Nanobody mutations at the surface of a Stenotrophomonas CopC domain

The binder, a 114-residue nanobody, covered a patch of loop, strand and helix on a CopC domain-containing protein from Stenotrophomonas. All structures and binding effects described here came from computer prediction, not from experiments. Residues are numbered sequentially along each chain, not by an antibody scheme.

Target sequence: MSHSLFRPASLAVLMFGLAAAPWALAHPSLVRSSPAAGATVAPANQIELQFSERVLPRATRIELRMAHGRLQMAIPTASQQVSADGHTLRAGFEAPLSAGEYHLQWRAVGQDSHPITGDYRFTVK

Starting nanobody: DVQLQESGGGLVQAGGSLRLSCAASGSIDSFLIVGWWRQAPGKEREFVARIILPSEIELADSVKGRFTISIDSAENTLALQMNRLKPEDTAVYYCFAVLDTRYWGQGTQVTVSS

Structure prediction before any mutation:
């Protein structure tokens, strides 16, 4: 049985500070993405997510949806691969993304099998 | 809520074999990852084996060639076949499963005597 089991989740923020922070999060967190969260970009055929730690390649994935009126249309990827160093997920598409508003959901799993999820939106014009 | 229950632990002579099983309260094929960790007395838990569904298997170096992990979909169980057991394999073995978080079983004791 397959499902989209993505849940909205708060991004874990690694706090670097001179204050005595009570704890640091060791889970993978999204450090940057291309397109960036909230950005408006030209059409491209690749999305990149960079994580704070190494992630398990086959357990780390994205799902992309595009708004079409009131509907959300799933946009299939042609590929999803994690870089050799384990920090970057690249999702490729067969053609540049059409103009529209997109919602990206991601799931990353660390080396200890700890899953974390997040999401963001961007616009293509 | 996910419930996991291990069985099959026990006492075995070095060189022997044991097969552990883990039953899940839901379909085991619905998880992202299933697997086994172990904890020897006074030590931190250590990774043993996992399946990233549907079929990618990873084993700790210390057990490669001796342990096999598998899913029996008809029985809805996860199994760990442990062959050529050594005293250093003595530990409590925990089944784990990943969906929205990691879920753990209660553990089953494996004791390998020399």
């Amino acid at each position: 049985m397959s499902h989209s089991l993505f849940r909205p989740a708060s991004l874990a923020v690694l706090m670097f500070g001179l204050a005595a922070a009570p704890w640091a999060l060791a889970h993978p967190s999204l450090v940057r993405s291309s397109p960036a969260a909230g950005a408006t970009v030209a059409p491209a055929n690749q999305i990149e997510l960079q994580f704070s730690e190494r992630v398990l390649p086959r357990a780390t994935r994205i799902e992309l949806r595009m708004a079409h009126g009131r509907l959300q249309m799933a946009i299939p990827t042609a590929s999803q691969q994690v870089s050799a160093d384990g920090h970057t997920l690249r999702a490729g598409f067969e053609a540049p993304l059409s103009a529209g508003e997109y919602h990206l959901q991601w799931r990353a799993v660390g080396q200890d099998s700890h899953p974390i999820t997040g999401d963001y939106r961007f616009t293509v014009k | 809520d996910v419930q996991l229950q291990e069985s099959g632990g026990g006492l075995v002579q070095a060189g022997g074999s044991l097969r552990l099983s883990c039953a899940a309260s839901g379909s085991i094929d619905s998880f992202l990852i299933v697997g086994w960790w172990r904890q020897a007395p006074g030590k931190e838990r250590e990774f043993v084996a996992r399946i990233i569904l549907p079929s990618e298997i990873e084993l700790a170096d210390s057990v490669k060639g001796r342990f096999t992990i598998s899913i029996d979909s008809a029985e809805n169980t996860l199994a760990l076949q442990m062959n050529r057991l050594k005293p250093e394999d003595t530990a409590v073995y925990y089944c784990f499963a990943v969906l929205d978080t990691r879920y753990w079983g209660q553990g089953t004791q494996v004791t390998v005597s020399s």

One side of the target patch held Leu56, Arg58 and Ala59, and the other held Arg107 and the stretch from Gln111 to Pro115. The nanobody met it with all three CDR loops and framework Trp37. Each design was made from, and compared with, the best one so far, called the baseline. All mutations were in the binder.

Design 1. For Arg50Gln, the prediction was weaker binding than the baseline. In CDR2, Arg50 had rested against target Leu56 and hydrogen-bonded to target Ser113 and the backbone of Gln111. The variant could not be placed reliably, perhaps because glutamine is too short to link both sides of the patch.

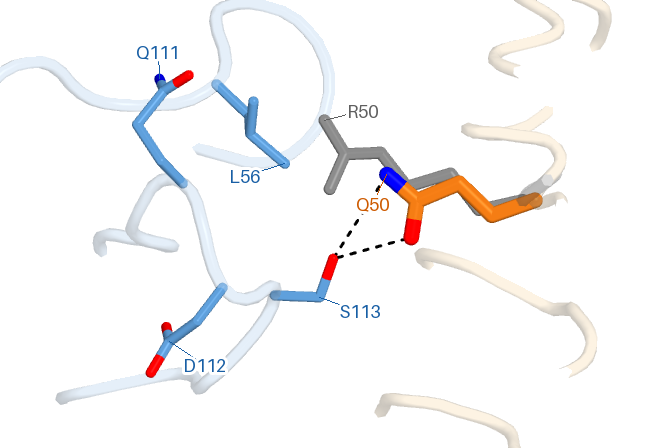
Arg50Gln, with the old side chain in gray, the new one in orange, and target Leu56, Gln111, Asp112 and Ser113 in blue. Throughout, dashed lines are the polar contacts of just the one model drawn; the discussion ignores those that don't recur across predictions.

Design 2. Following Glu56Leu + Leu99Arg, the binder was expected to hold about as tightly as the baseline, which was kept. CDR2 Glu56 had formed a salt bridge with target Arg58, whereas leucine only grazed Pro57 and Arg58. Position 99 in CDR3 stayed at the edge of target Pro115. Binder Ile33 replaced Leu32 against target Ala59, and binder Ile52 left Arg58. The salt bridge seemed dispensable in this combination.

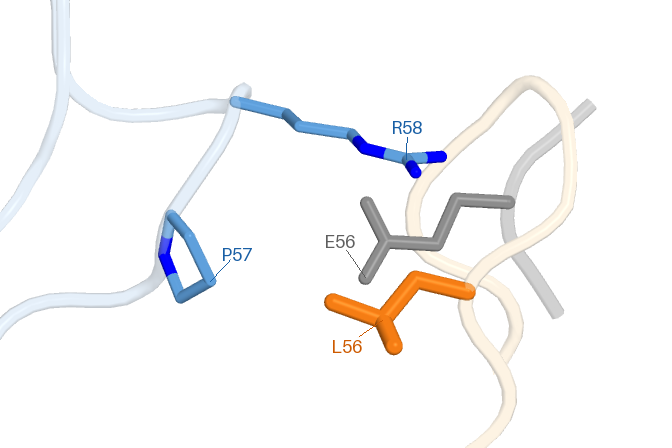
Glu56Leu beside target Pro57 and Arg58.

Design 3. As a result of Ser30Arg + Asp100Ser, predicted affinity was essentially neither gained nor lost. Position 30 in CDR1 had no lasting target contact with either residue, and position 100 in CDR3 only brushed target Pro115. Both probably lay too far out to matter.

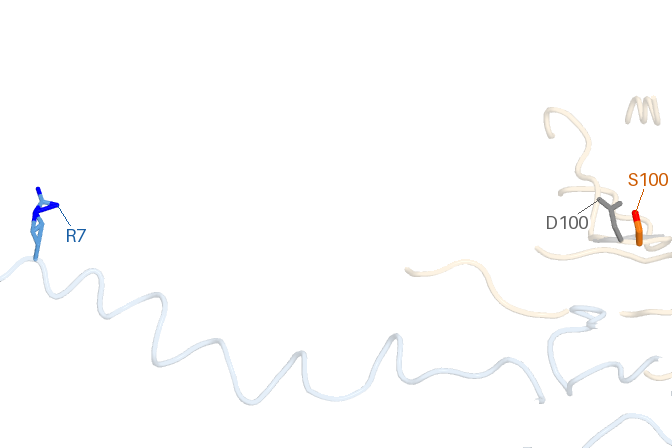
Asp100Ser with target Arg7.

Design 4. Here Leu32Trp + Glu58Ile was examined, and modelled binding was greatly diminished. CDR1 Leu32 had sat against target Ala59 and Arg107, while binder Glu58 in CDR2 had just reached target Leu56. No dependable complex emerged. Tryptophan may have been too bulky for the leucine's place, though the mutations were not separated.

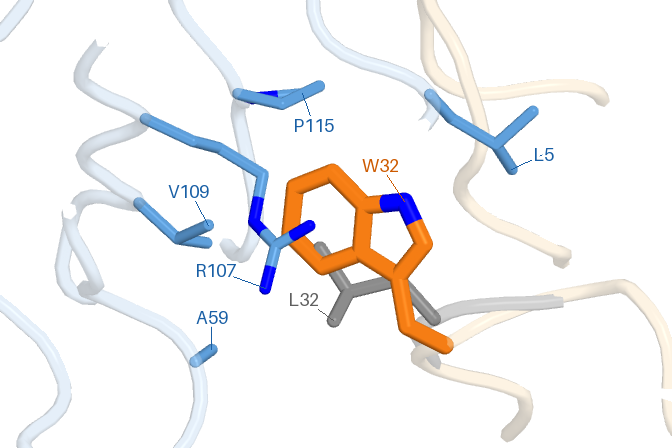
Leu32Trp, overlaid on the earlier design's pose, with target Leu5, Ala59, Arg107, Val109 and Pro115.

Design 5. Ile52Val + Arg102Tyr was predicted to weaken binding. In CDR2, the shorter valine kept contact with target Arg58 but lost Leu56. In CDR3, tyrosine preserved the arginine's hydrogen bond to the backbone of target Asp112 and its contacts with Ser113 and His114. The cost could have come from reduced packing, from removing a positive charge near Asp112, or both.

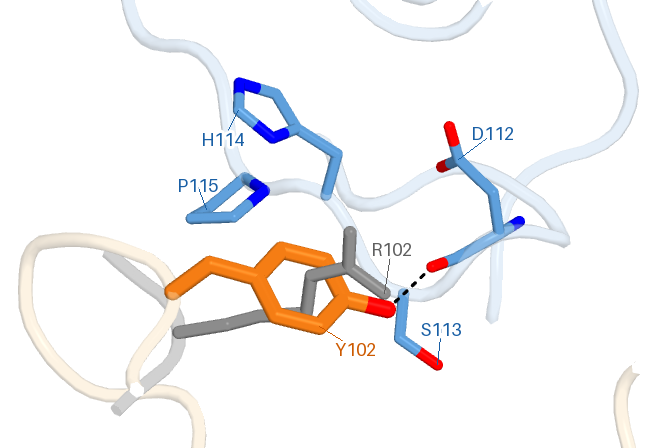
Arg102Tyr with target Asp112, Ser113, His114 and Pro115.

Design 6. Following Arg50His + Phe96Ser, the binder was expected to bind far less tightly. Arg50 and CDR3 Phe96 had both touched target Ser113, and without them the binding position was uncertain. Histidine lacks arginine's reach and serine lacks phenylalanine's broad nonpolar face, so either could have contributed.

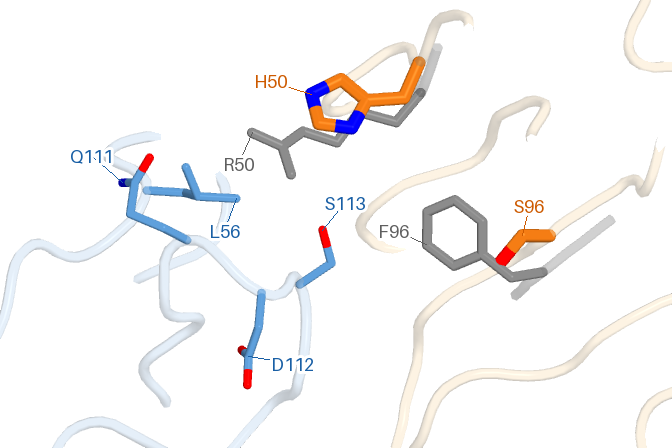
Arg50His + Phe96Ser with target Leu56, Gln111, Asp112 and Ser113.

Design 7. As a result of Val98Tyr + Leu99Ile, much of the predicted affinity was lost. CDR3 Val98 had fitted against target Ser113 and Pro115, with Leu99 on the fringe. The variant had no well-defined placement. Since position 99 had accepted arginine in design 2, crowding by the tyrosine was the likelier cause.

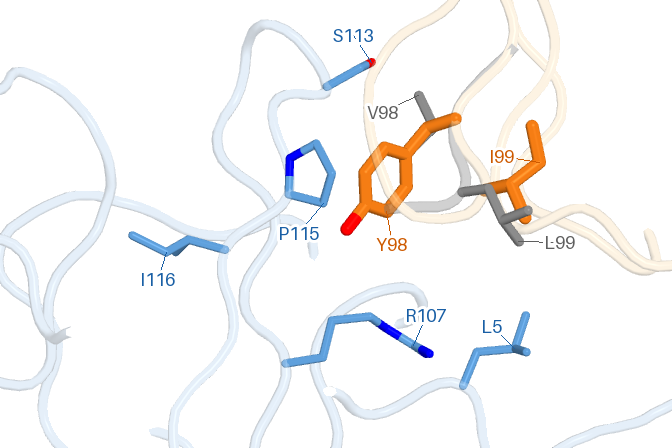
Val98Tyr + Leu99Ile, overlaid on the earlier design's pose, with target Leu5, Arg107, Ser113, Pro115 and Ile116.

Design 8. Here Glu56Arg + Leu99Val was examined, and computed binding was diminished, with no trustworthy arrangement of the two chains. The first mutation put a positive charge where glutamate had paired with target Arg58. Repulsion would explain why this fared worse than the neutral leucine of design 2, although valine at the peripheral position 99 could not be excluded.

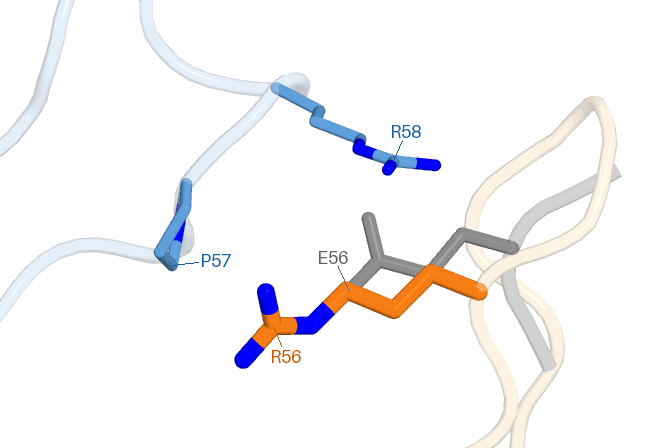
Glu56Arg beside target Pro57 and Arg58.

Design 9. For Leu32Asn + Arg102Thr, the prediction was much weaker binding. Leucine had covered target Ala59 and Arg107, and arginine had lain along target Asp112 to His114. The variant could not be positioned with confidence. A polar residue at 32 and a short one at 102 may have loosened both ends of the interface.

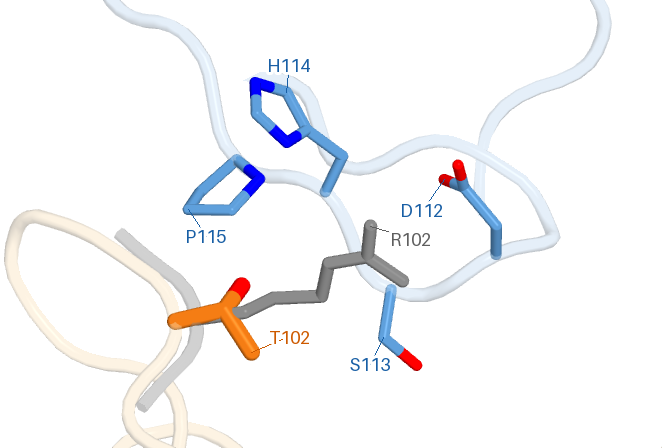
Arg102Thr, overlaid on the earlier design's pose, with target Asp112, Ser113, His114 and Pro115.

Design 10. Following Asp100Lys, the binder was expected to bind about as tightly as the baseline, which again stayed. Lysine, like aspartate, only skimmed target Pro115. Together with design 3, this suggested that charge mattered little here.

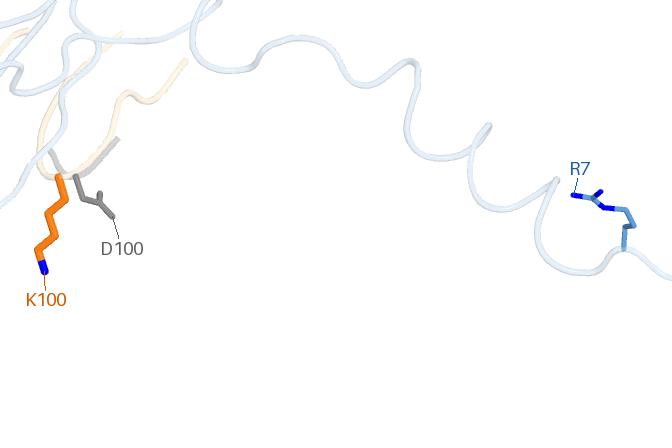
Asp100Lys with target Arg7.

Design 11. As a result of Leu32Ile + Val98Thr, predicted affinity was gained, and both mutations entered the baseline. Isoleucine kept the contacts with target Ala59 and Arg107. Threonine stayed against target Pro115 and added a hydrogen bond to the Ser113 backbone. A hydroxyl on a valine-sized side chain plausibly suited this close fit, but neither mutation was tested alone.

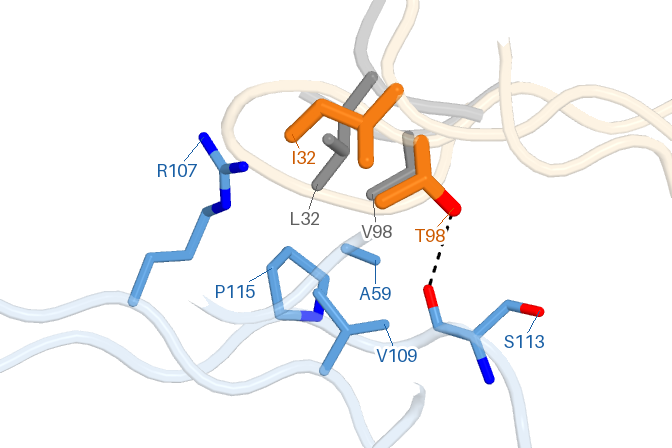
Leu32Ile + Val98Thr with target Ala59, Arg107, Val109, Ser113 and Pro115.

Design 12. Here Ile32Gln + Arg102Ala was examined, and modelled binding was sharply diminished. No reliable complex remained. As in design 9, a polar residue replaced the aliphatic one facing target Ala59 and Arg107, while the arginine beside target Asp112 was cut short. The two effects could not be told apart.

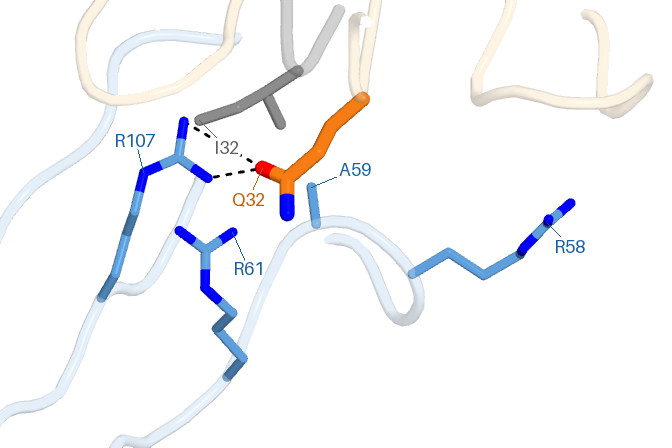
Ile32Gln with target Arg58, Ala59, Arg61 and Arg107.

Design 13. Thr101Leu left predicted binding about unchanged and was not retained. This CDR3 threonine had lightly touched target His114 and Pro115, and leucine only grazed Pro115. The larger side chain apparently found little to bury itself against.

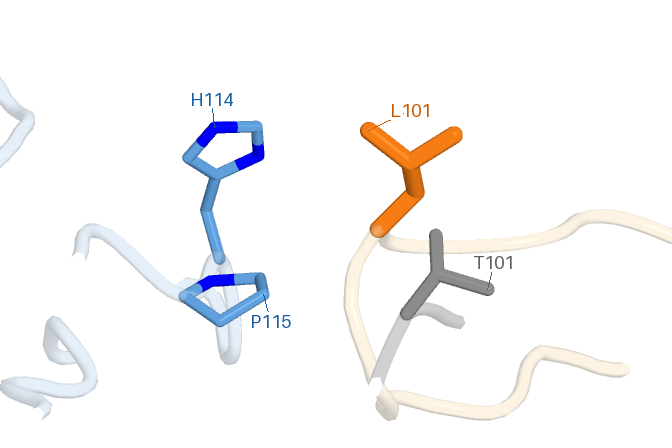
Thr101Leu beside target His114 and Pro115.

Design 14. Following Ser55Asp, the binder was expected to bind more tightly, and this became the baseline. The CDR2 serine had made only glancing contact with target Arg58, whereas aspartate formed a salt bridge with it. As the sole mutation, it earned the credit, most likely by giving Arg58 a second acidic partner beside binder Glu56.

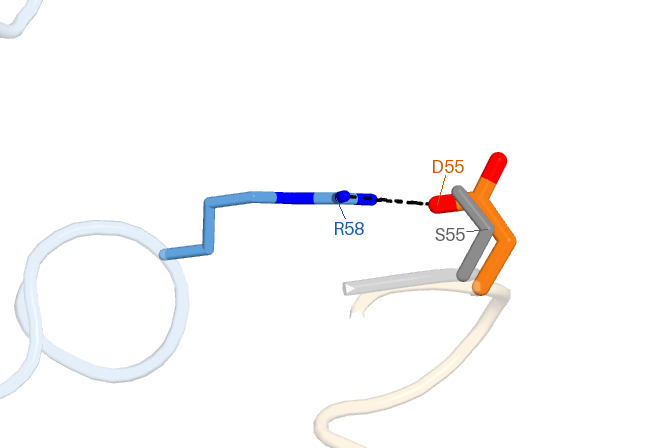
Ser55Asp beside target Arg58.

Design 15. As a result of Pro54Asn + Glu58Asp, predicted affinity rose, and both were carried forward. Pro54 had brushed target Arg58, but neither new CDR2 residue held a steady target contact. Nearby, binder Ile52 left target Leu56 and Arg58, and binder Leu53 settled against Arg58. Removing the proline may have let the loop rearrange, but the contacts did not clearly explain the gain.

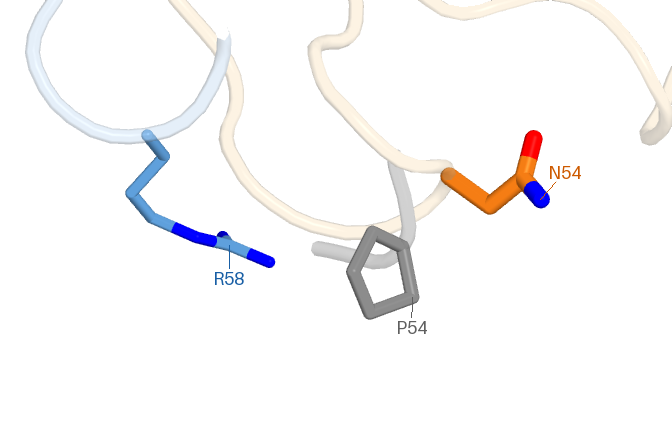
Pro54Asn near target Arg58.

Design 16. Here Thr98Tyr + Asp100Glu was examined, and computed binding was greatly diminished, leaving the placement unresolved. Threonine had bonded to the target Ser113 backbone and touched Pro115. Position 100 had tolerated serine and lysine, so suspicion again fell on a tyrosine too large for position 98.

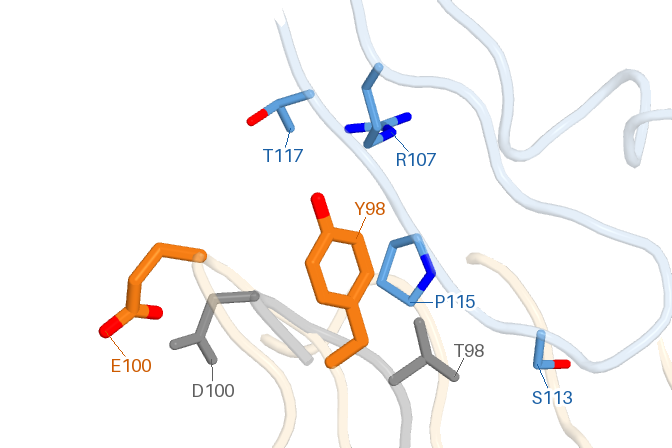
Thr98Tyr + Asp100Glu with target Arg107, Ser113, Pro115 and Thr117.

Design 17. For Arg50His, the prediction was far weaker binding. Histidine made only faint contact with target Leu56 and Ser113, and the hydrogen bonds to Gln111 and Ser113 disappeared. This mutation might therefore have sufficed to cause the loss in design 6. Like glutamine, histidine seemed unable to replace arginine's long, hydrogen-bonding side chain.

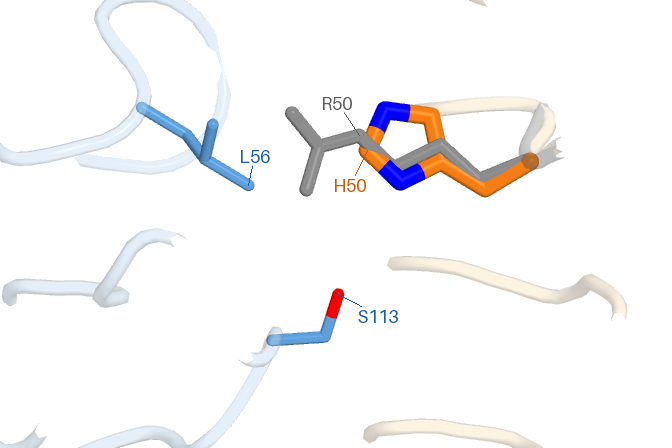
Arg50His with target Leu56 and Ser113, the old binder overlaid on the new pose.

The best binder was design 15, carrying Leu32Ile + Pro54Asn + Ser55Asp + Glu58Asp + Val98Thr. It was predicted to bind far better than the starting nanobody, with moderate confidence in the modelled interface.

Final nanobody: DVQLQESGGGLVQAGGSLRLSCAASGSIDSFIIVGWWRQAPGKEREFVARIILNDEIDLADSVKGRFTISIDSAENTLALQMNRLKPEDTAVYYCFATLDTRYWGQGTQVTVSS

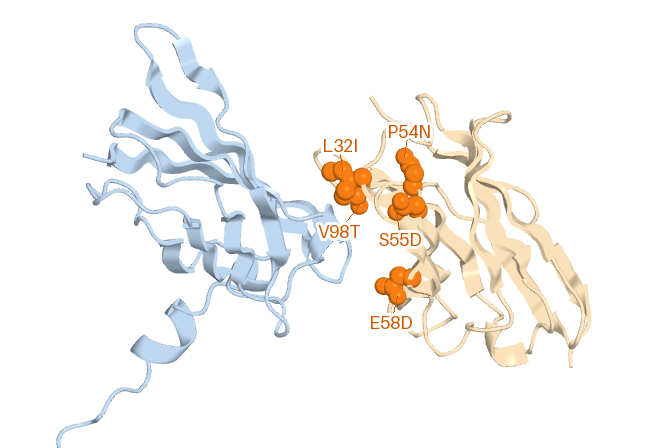
The whole final complex, with the target in pale blue, the binder in pale orange and side chains that differ from the start as orange spheres.

The predictions favored a binder that gripped the target's Gln111 to Pro115 stretch. The clearest need was arginine at binder position 50, hydrogen-bonding to Gln111 and Ser113. Binder Arg102, which formed a salt bridge with target Asp112 in the final model, also appeared worth keeping, though it was never mutated alone. Position 98 suited a small branched residue, with threonine able to bond to the target backbone. Binder Ile33 and Phe96 supplied packing at target Ser113, and binder Trp37 at Asp112.

Elsewhere, the predictions favored leucine or isoleucine at binder position 32, against target Ala59 and Arg107, and acidic partners for target Arg58, especially binder Asp55, with Glu56 and the nonpolar Leu53 alongside. Binder positions 30, 100 and 101 offered little gain. They disfavored replacing Arg50 and, on the evidence of paired mutations only, tyrosine at 98, tryptophan or polar residues at 32, uncharged residues at 102, and a positive charge at 56.